# Fitting a helical minibinder to an acidic face of a PB1 domain

A surface rich in aspartate and glutamate is awkward to bind. Its carboxylates are comfortable in water, so a partner must repay the cost of covering them while also fitting the nonpolar side chains in between. The PB1 domain of auxin response factor 22 from Arabidopsis thaliana poses this problem to a 65-residue minibinder.

Target sequence: RTCTKVQMQGVTIERAVDLSVLNGYDQLILELEELFDLKGQLQTRNQWEIAFTDSDDDKMLVGDDPWPEFCNMVKKILIFKR

Starting binder: MVQISQRIMETLFALKKRYRYLARRAGGSGAYAGEMASLEREIKPLWKEYKAYKKQRYAYVLANQ

This is the structural model for those sequences.
């Protein structure tokens, strides 16, 4: 329902993604690449890491959890350089 | 690398699903208070373990880039 905020290191403007219309992490990665014009760079993980914060502001890696449980936990997505 | 039992994860998320289901059916009433309290007691230690694992994994990945 509520769009999830996405912040990329070095980018002042926060973006948003609607997780409710996505069906998993592969689609999330493609959406994030489109939002920040990173085509291909997030899938390889050579330069970037993707993490999220939950309601307790604890940082965790995106991709480790079942998709529905991730969607229930996530407050904000962070993209930062390796 | 720290690992977490798949059984622990499956149990945790099944309990959380059950809790949410009962909360919806209760609609703010006390209809399922006993079972919901029991679920909270089971969830709490598993949630603590899950979060500890996730934090260690995050720290490990950042340290090893």
């Amino acid at each position: 329902r509520t769009c999830t905020k996405v912040q990329m290191q070095g980018v002042t403007i926060e973006r948003a993604v609607d997780l409710s219309v996505l069906n998993g992490y592969d689609q999330l990665i493609l959406e994030l690449e489109e939002l920040f014009d990173l085509k291909g760079q997030l899938q390889t993980r050579n330069q970037w890491e993707i993490a999220f914060t939950d309601s307790d502001d604890d940082k965790m890696l995106v991709g480790d959890d079942p998709w529905p449980e991730f969607c229930n936990m996530v407050k904000k997505i962070l993209i930062f350089k390796r | 690398m720290v690992q977490i039992s798949q059984r622990i994860m499956e149990t945790l998320f099944a309990l959380k699903k059950r809790y949410r289901y009962l909360a919806r059916r209760a609609g703010g009433s006390g209809a399922y208070a006993g079972e919901m309290a029991s679920l909270e007691r089971e969830i709490k230690p598993l949630w603590k373990e899950y979060k500890a694992y996730k934090k260690q994994r995050y720290a490990y990945v950042l340290a090893n880039q």

All structures and effects here come from computation and interface scoring, not from experiment. Each trial mutates the baseline, meaning the best binder so far, and is compared with it. At the start, the binder's helix 1 lies by target P66 and E69, while helix 2 runs across the target's aspartates, M60, L61 and M73.

## Trial 1

Q: What comes of F to N at position 13 and R to W at position 57?

A: The variant ranks worse. In the baseline, F13 on helix 1 rests against target P66 and E69, while R57 on helix 2 touches target L61 and pairs with D64. The variant cannot be placed reliably, so blaming lost packing or charge is an inference.

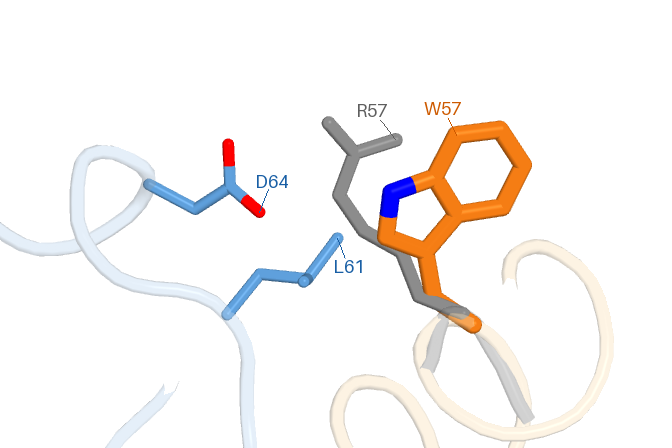
R to W at position 57 beside target L61 and D64, with the old side chain gray, the new one orange and target residues blue. Each close-up shows one of several predicted models, with close polar atoms joined by dashes; a bond that most other predictions lack is treated as absent in the text.

## Trial 2

Q: How about K to R at position 16 and R to K at position 57?

A: Predicted affinity increases, and this becomes the baseline. On helix 1, K16 only grazes target E69, whereas R16 forms a salt bridge with it and hydrogen-bonds to target N72. K57 keeps the bridge to target D64. Arginine's broad, hydrogen-donating tip at position 16 probably explains the gain, though neither mutation is tested alone.

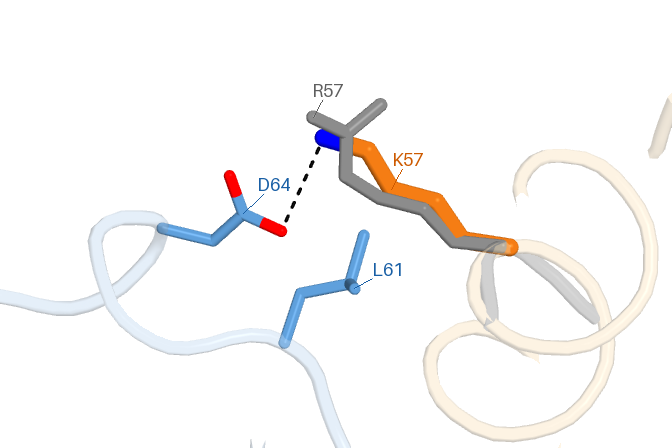
R to K at position 57, with target L61 and D64.

## Trial 3

Q: What do M to F at position 9 and V to R at position 61 do?

A: The pair is predicted to be harmless but no better, so the baseline stays. Neither residue at position 9 holds a target contact. On helix 2, R61 still touches target L61 and adds a salt bridge to E49, which may only repay the cost of displacing water.

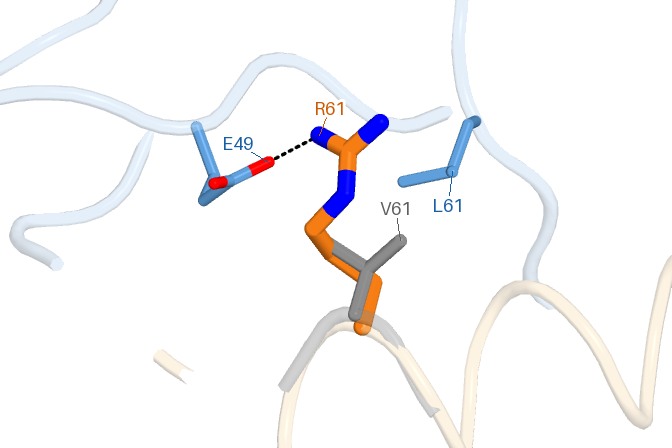
V to R at position 61, with target E49 and L61.

## Trial 4

Q: How do I to K at position 8 and W to F at position 47 fare?

A: The design ranks better, and both mutations carry forward. On helix 2, F47 sits against target M73 as tryptophan does, and binder K54 gains packing against target D65. Position 8 has no lasting contact either way. The smaller ring may fit more easily, or the added charge may attract the acidic target from a distance.

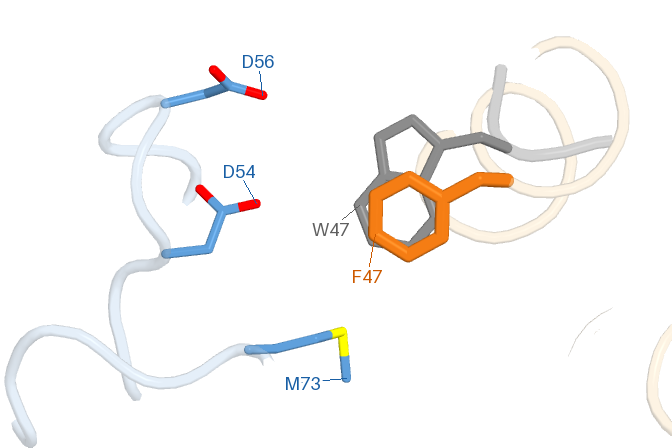
W to F at position 47, with target D54, D56 and M73.

## Trial 5

Q: What follows from F to R at position 13 and R to Q at position 20?

A: The modelled interaction gets much weaker. R13 touches target P66 but no longer E69. Binder R20 bridges to target E69 and leans on N72, whereas neutral Q20 merely brushes N72. Binder R16, K54 and Y58 also lose contacts, suggesting that the disturbance spreads to both helices.

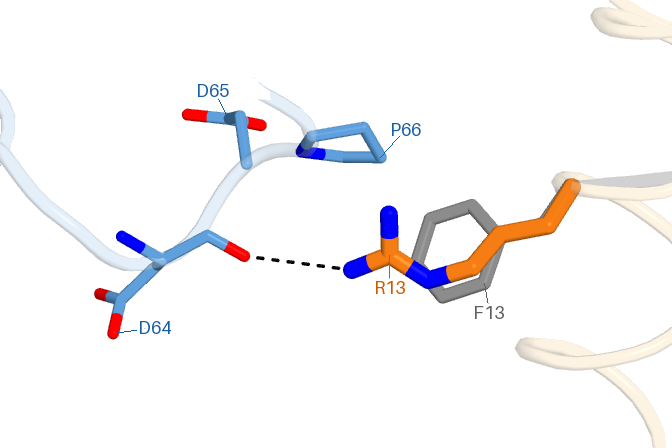
F to R at position 13, with target D64, D65 and P66 and the old binder overlaid on the new pose.

## Trial 6

Q: What about K to L at position 54 and K to H at position 57?

A: The result is far inferior by the score. The baseline lysines pair with target D65 and D64 and lie against M60 and L61. No dependable pose emerges for the variant, but leucine and mostly neutral histidine plausibly leave those aspartates without charged partners.

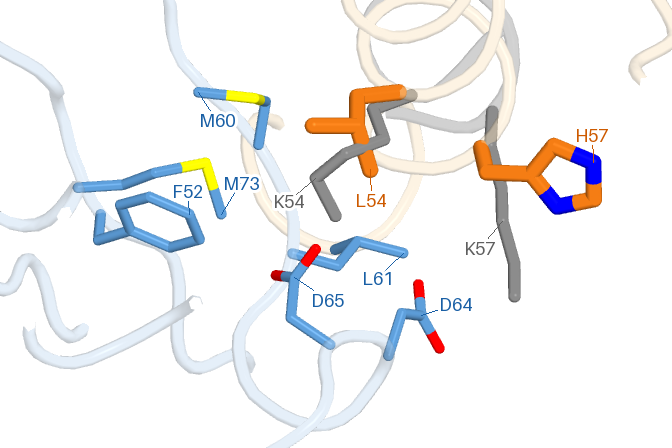
K to L at position 54 and K to H at position 57, overlaid on the earlier pose near target M60, L61, D64 and D65.

## Trial 7

Q: Where do F to W at position 13 and R to G at position 16 lead?

A: Predicted affinity decreases. W13 preserves the packing against target P66 and E69, so suspicion falls on glycine, which gives up the bonds to target E69 and N72 and tends to loosen helices.

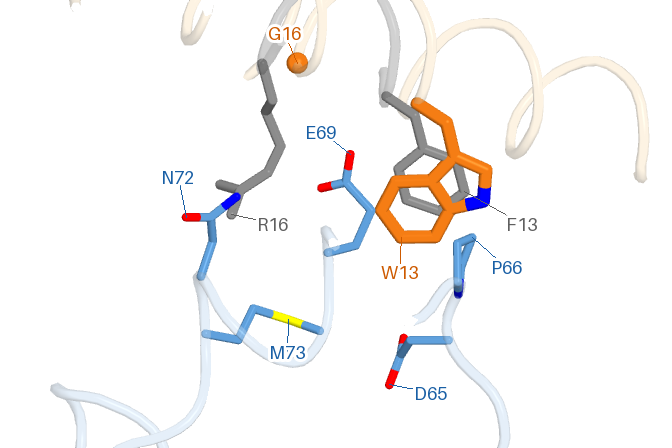
F to W at position 13 and R to G at position 16, with target P66, E69 and N72.

## Trial 8

Q: What happens with R to L at position 16 and R to V at position 20?

A: This design ranks far worse. Both salt bridges to target E69 disappear: L16 hardly reaches it, and V20 has no stable contact. Nonpolar side chains offer a carboxylate neither charge nor hydrogen bonds, which likely accounts for the drop.

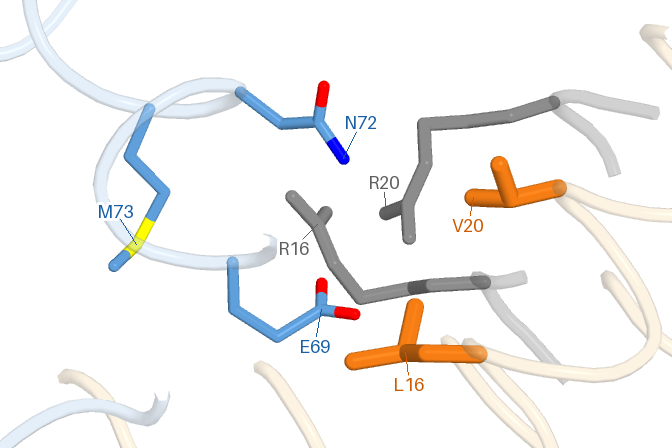
R to L at position 16 and R to V at position 20, with target E69, N72 and M73.

## Trial 9

Q: And R to V at position 20 with K to M at position 57?

A: The combination is predicted to be harmful. V20 loses target E69 and N72, while M57 loses the bridge to target D64 and only skims L61. Binder R16 also releases target N72. Binder K54 picks up target D64 and the L61 backbone, perhaps cushioning the loss.

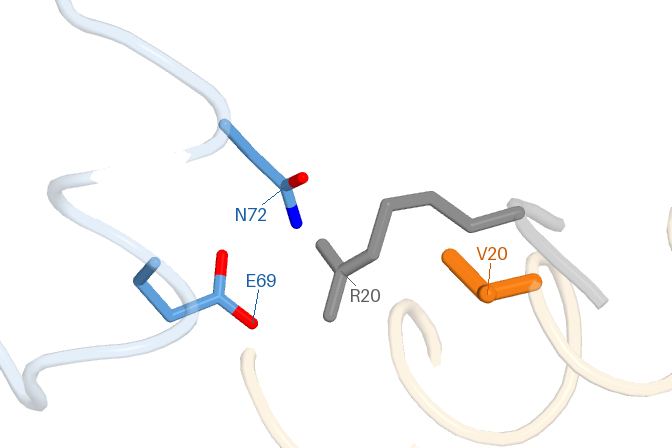
R to V at position 20, with target E69 and N72.

## Trial 10

Q: What is the effect of R to P at position 16 and R to K at position 20?

A: Predicted affinity decreases sharply. Neither new residue holds on to target E69 or N72, although lysine keeps the charge. Proline may distort helix 1, so lysine's shorter reach cannot be judged separately.

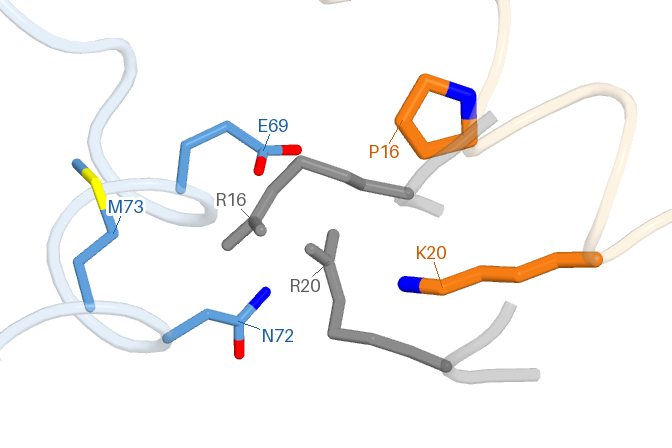
R to P at position 16 and R to K at position 20, with target E69, N72 and M73.

## Trial 11

Q: What comes of K to R at position 54 and Q to S at position 56?

A: The modelled interaction gets stronger, making this the baseline. R54 keeps lysine's contact with target M60 and bridge to D65, and adds a bridge to D64 and a hydrogen bond to the L61 backbone. Binder K51 slips off target M60. Position 56 has no regular contact before or after, so arginine is the likelier contributor.

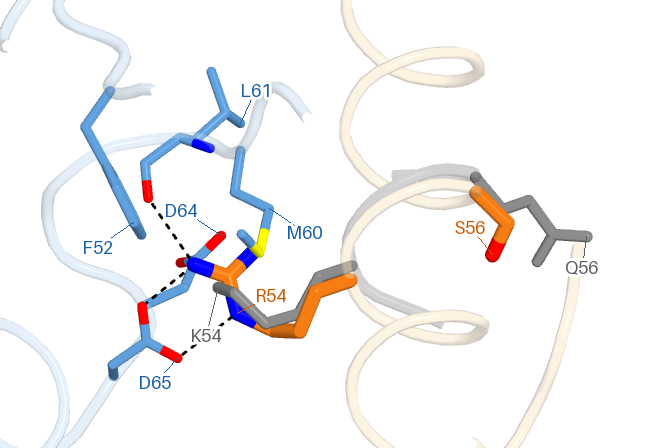
K to R at position 54 and Q to S at position 56, with target M60, L61, D64 and D65.

## Trial 12

Q: How do K to I at position 51 and Y to P at position 58 compare?

A: They rank far worse. On helix 2, K51 bridges to target D54, D56 and D58, whereas I51 touches only M73. Binder Y58 covers target K59, M60 and L61, and proline loses all of these. The pose shifts and binder R54 parts from target D64. Lost charge and a disrupted helix could both contribute.

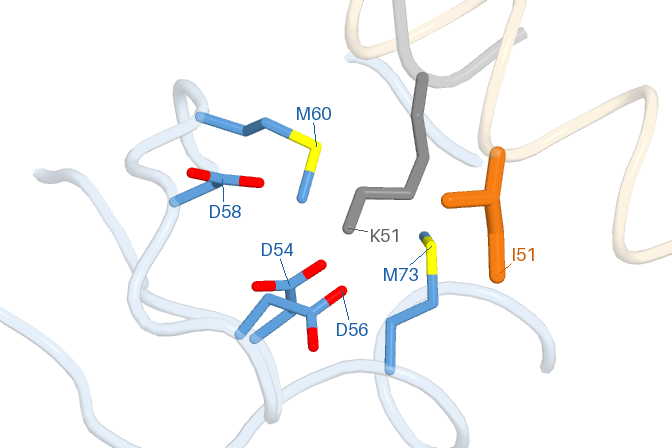
K to I at position 51, with target D54, D56, D58, M60 and M73.

## Trial 13

Q: What do R to Q at position 54 and Y to I at position 58 bring?

A: The modelled interaction becomes far weaker. Q54 touches target M60 and hydrogen-bonds to D65, but cannot form salt bridges. I58 meets the same target residues as tyrosine, though binder V61 loses target L61. The missing charge seems the main cause.

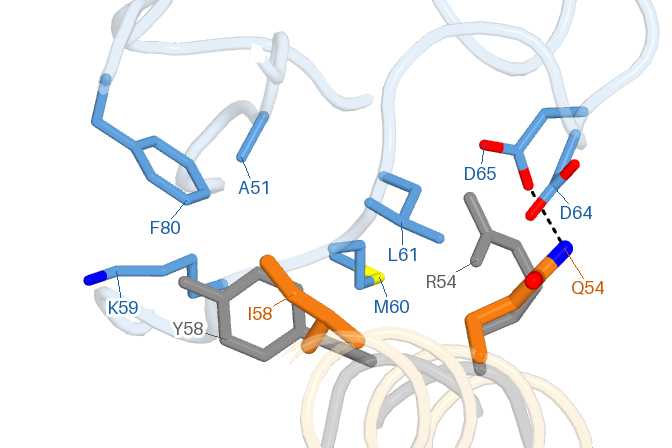
R to Q at position 54 and Y to I at position 58, with target K59, M60, L61, D64 and D65.

## Trial 14

Q: How about R to S at position 16 and Q to Y at position 65?

A: The variant is inferior by the score. S16 scarcely reaches target E69 and loses N72. At the binder's tail, Y65 lies against target R82 just as glutamine does. Short, neutral serine is therefore the more probable cause.

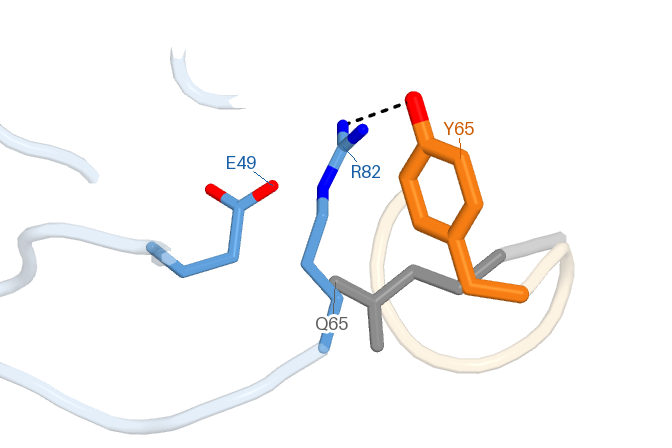
Q to Y at position 65, with target E49 and R82.

## Trial 15

Q: What happens with K to E at position 8 and Y to F at position 58?

A: The design ranks worse. The contacts do not explain it: F58 keeps tyrosine's partners and adds target A51 and F80, while position 8 stays out of steady contact. Glutamate might repel the acidic target at long range, or tyrosine's hydroxyl might matter.

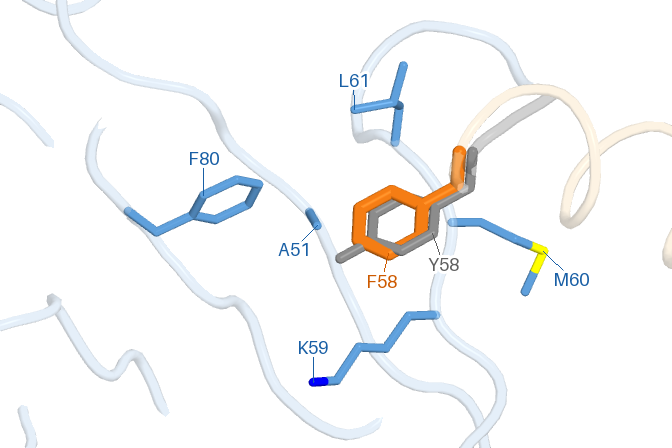
Y to F at position 58, with target A51, K59, M60, L61 and F80.

## Trial 16

Q: Where do R to N at position 54 and Q to S at position 65 lead?

A: They are predicted to be very harmful. S65 still touches target R82. N54 keeps target M60 but trades the salt bridges and backbone bond for a hydrogen bond to D65, and binder R16 loses target N72. As with glutamine, a neutral amide appears a poor substitute for arginine here.

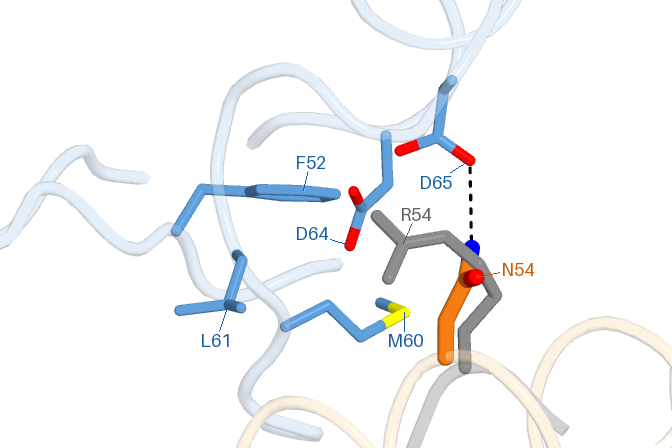
R to N at position 54, with target M60, L61, D64 and D65.

## Trial 17

Q: What follows from E to D at position 10 and F to M at position 47?

A: Predicted affinity is about unchanged, and the baseline stays. Neither acid at position 10 engages the target steadily. M47 takes over the packing against target M73, suggesting that this contact needs no aromatic ring.

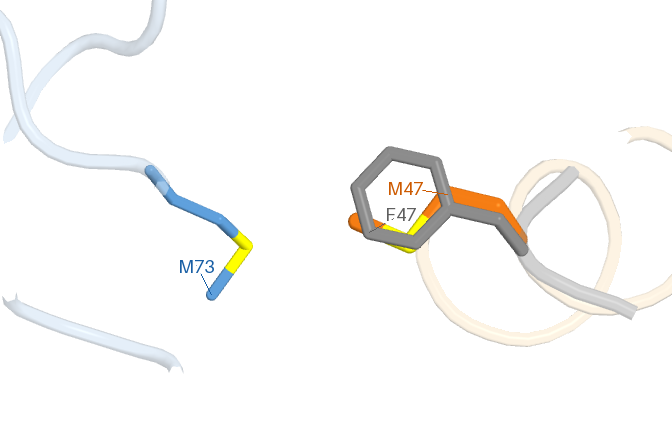
F to M at position 47, with target M73.

## The best design

The design from trial 11 is best overall, ranking far better than the start with a confidently predicted interface. Its changed residues are K8, R16, F47, R54, S56 and K57.

Final binder: MVQISQRKMETLFALRKRYRYLARRAGGSGAYAGEMASLEREIKPLFKEYKAYRKSKYAYVLANQ

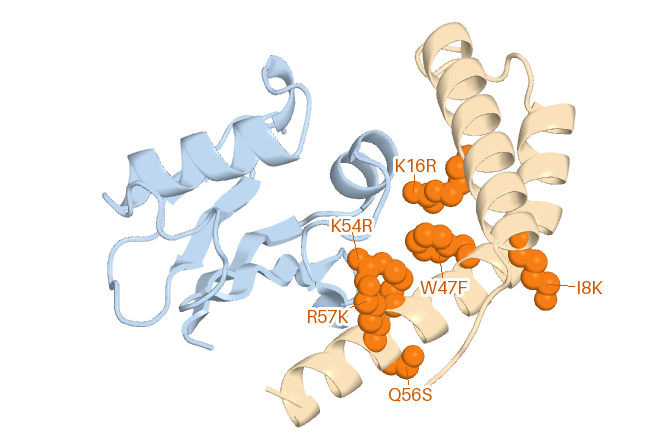
The final complex, with the target pale blue, the binder pale orange and side chains that differ from the start as orange spheres.

## What this target wants

The predictions favor long, positively charged side chains facing each acidic patch. On helix 1, that means R16 and R20 around target E69 and N72. On helix 2, K51 meets target D54, D56 and D58, K55 shares target D58, and K57 pairs with target D64. Arginine is favored at position 54, where it reaches target D64, D65 and the L61 backbone together.

Between the charges, the favored designs supply nonpolar packing: an aromatic ring at position 13 against target P66, phenylalanine or methionine at 47 against target M73, and tyrosine at 58 across target K59, M60 and L61.

Because the mutations come in pairs, individual roles remain inferences. Still, the predictions argue against neutral replacements at binder positions 16, 20, 51, 54 and 57, against proline within either helix, and more tentatively against added negative charge even outside the contact surface.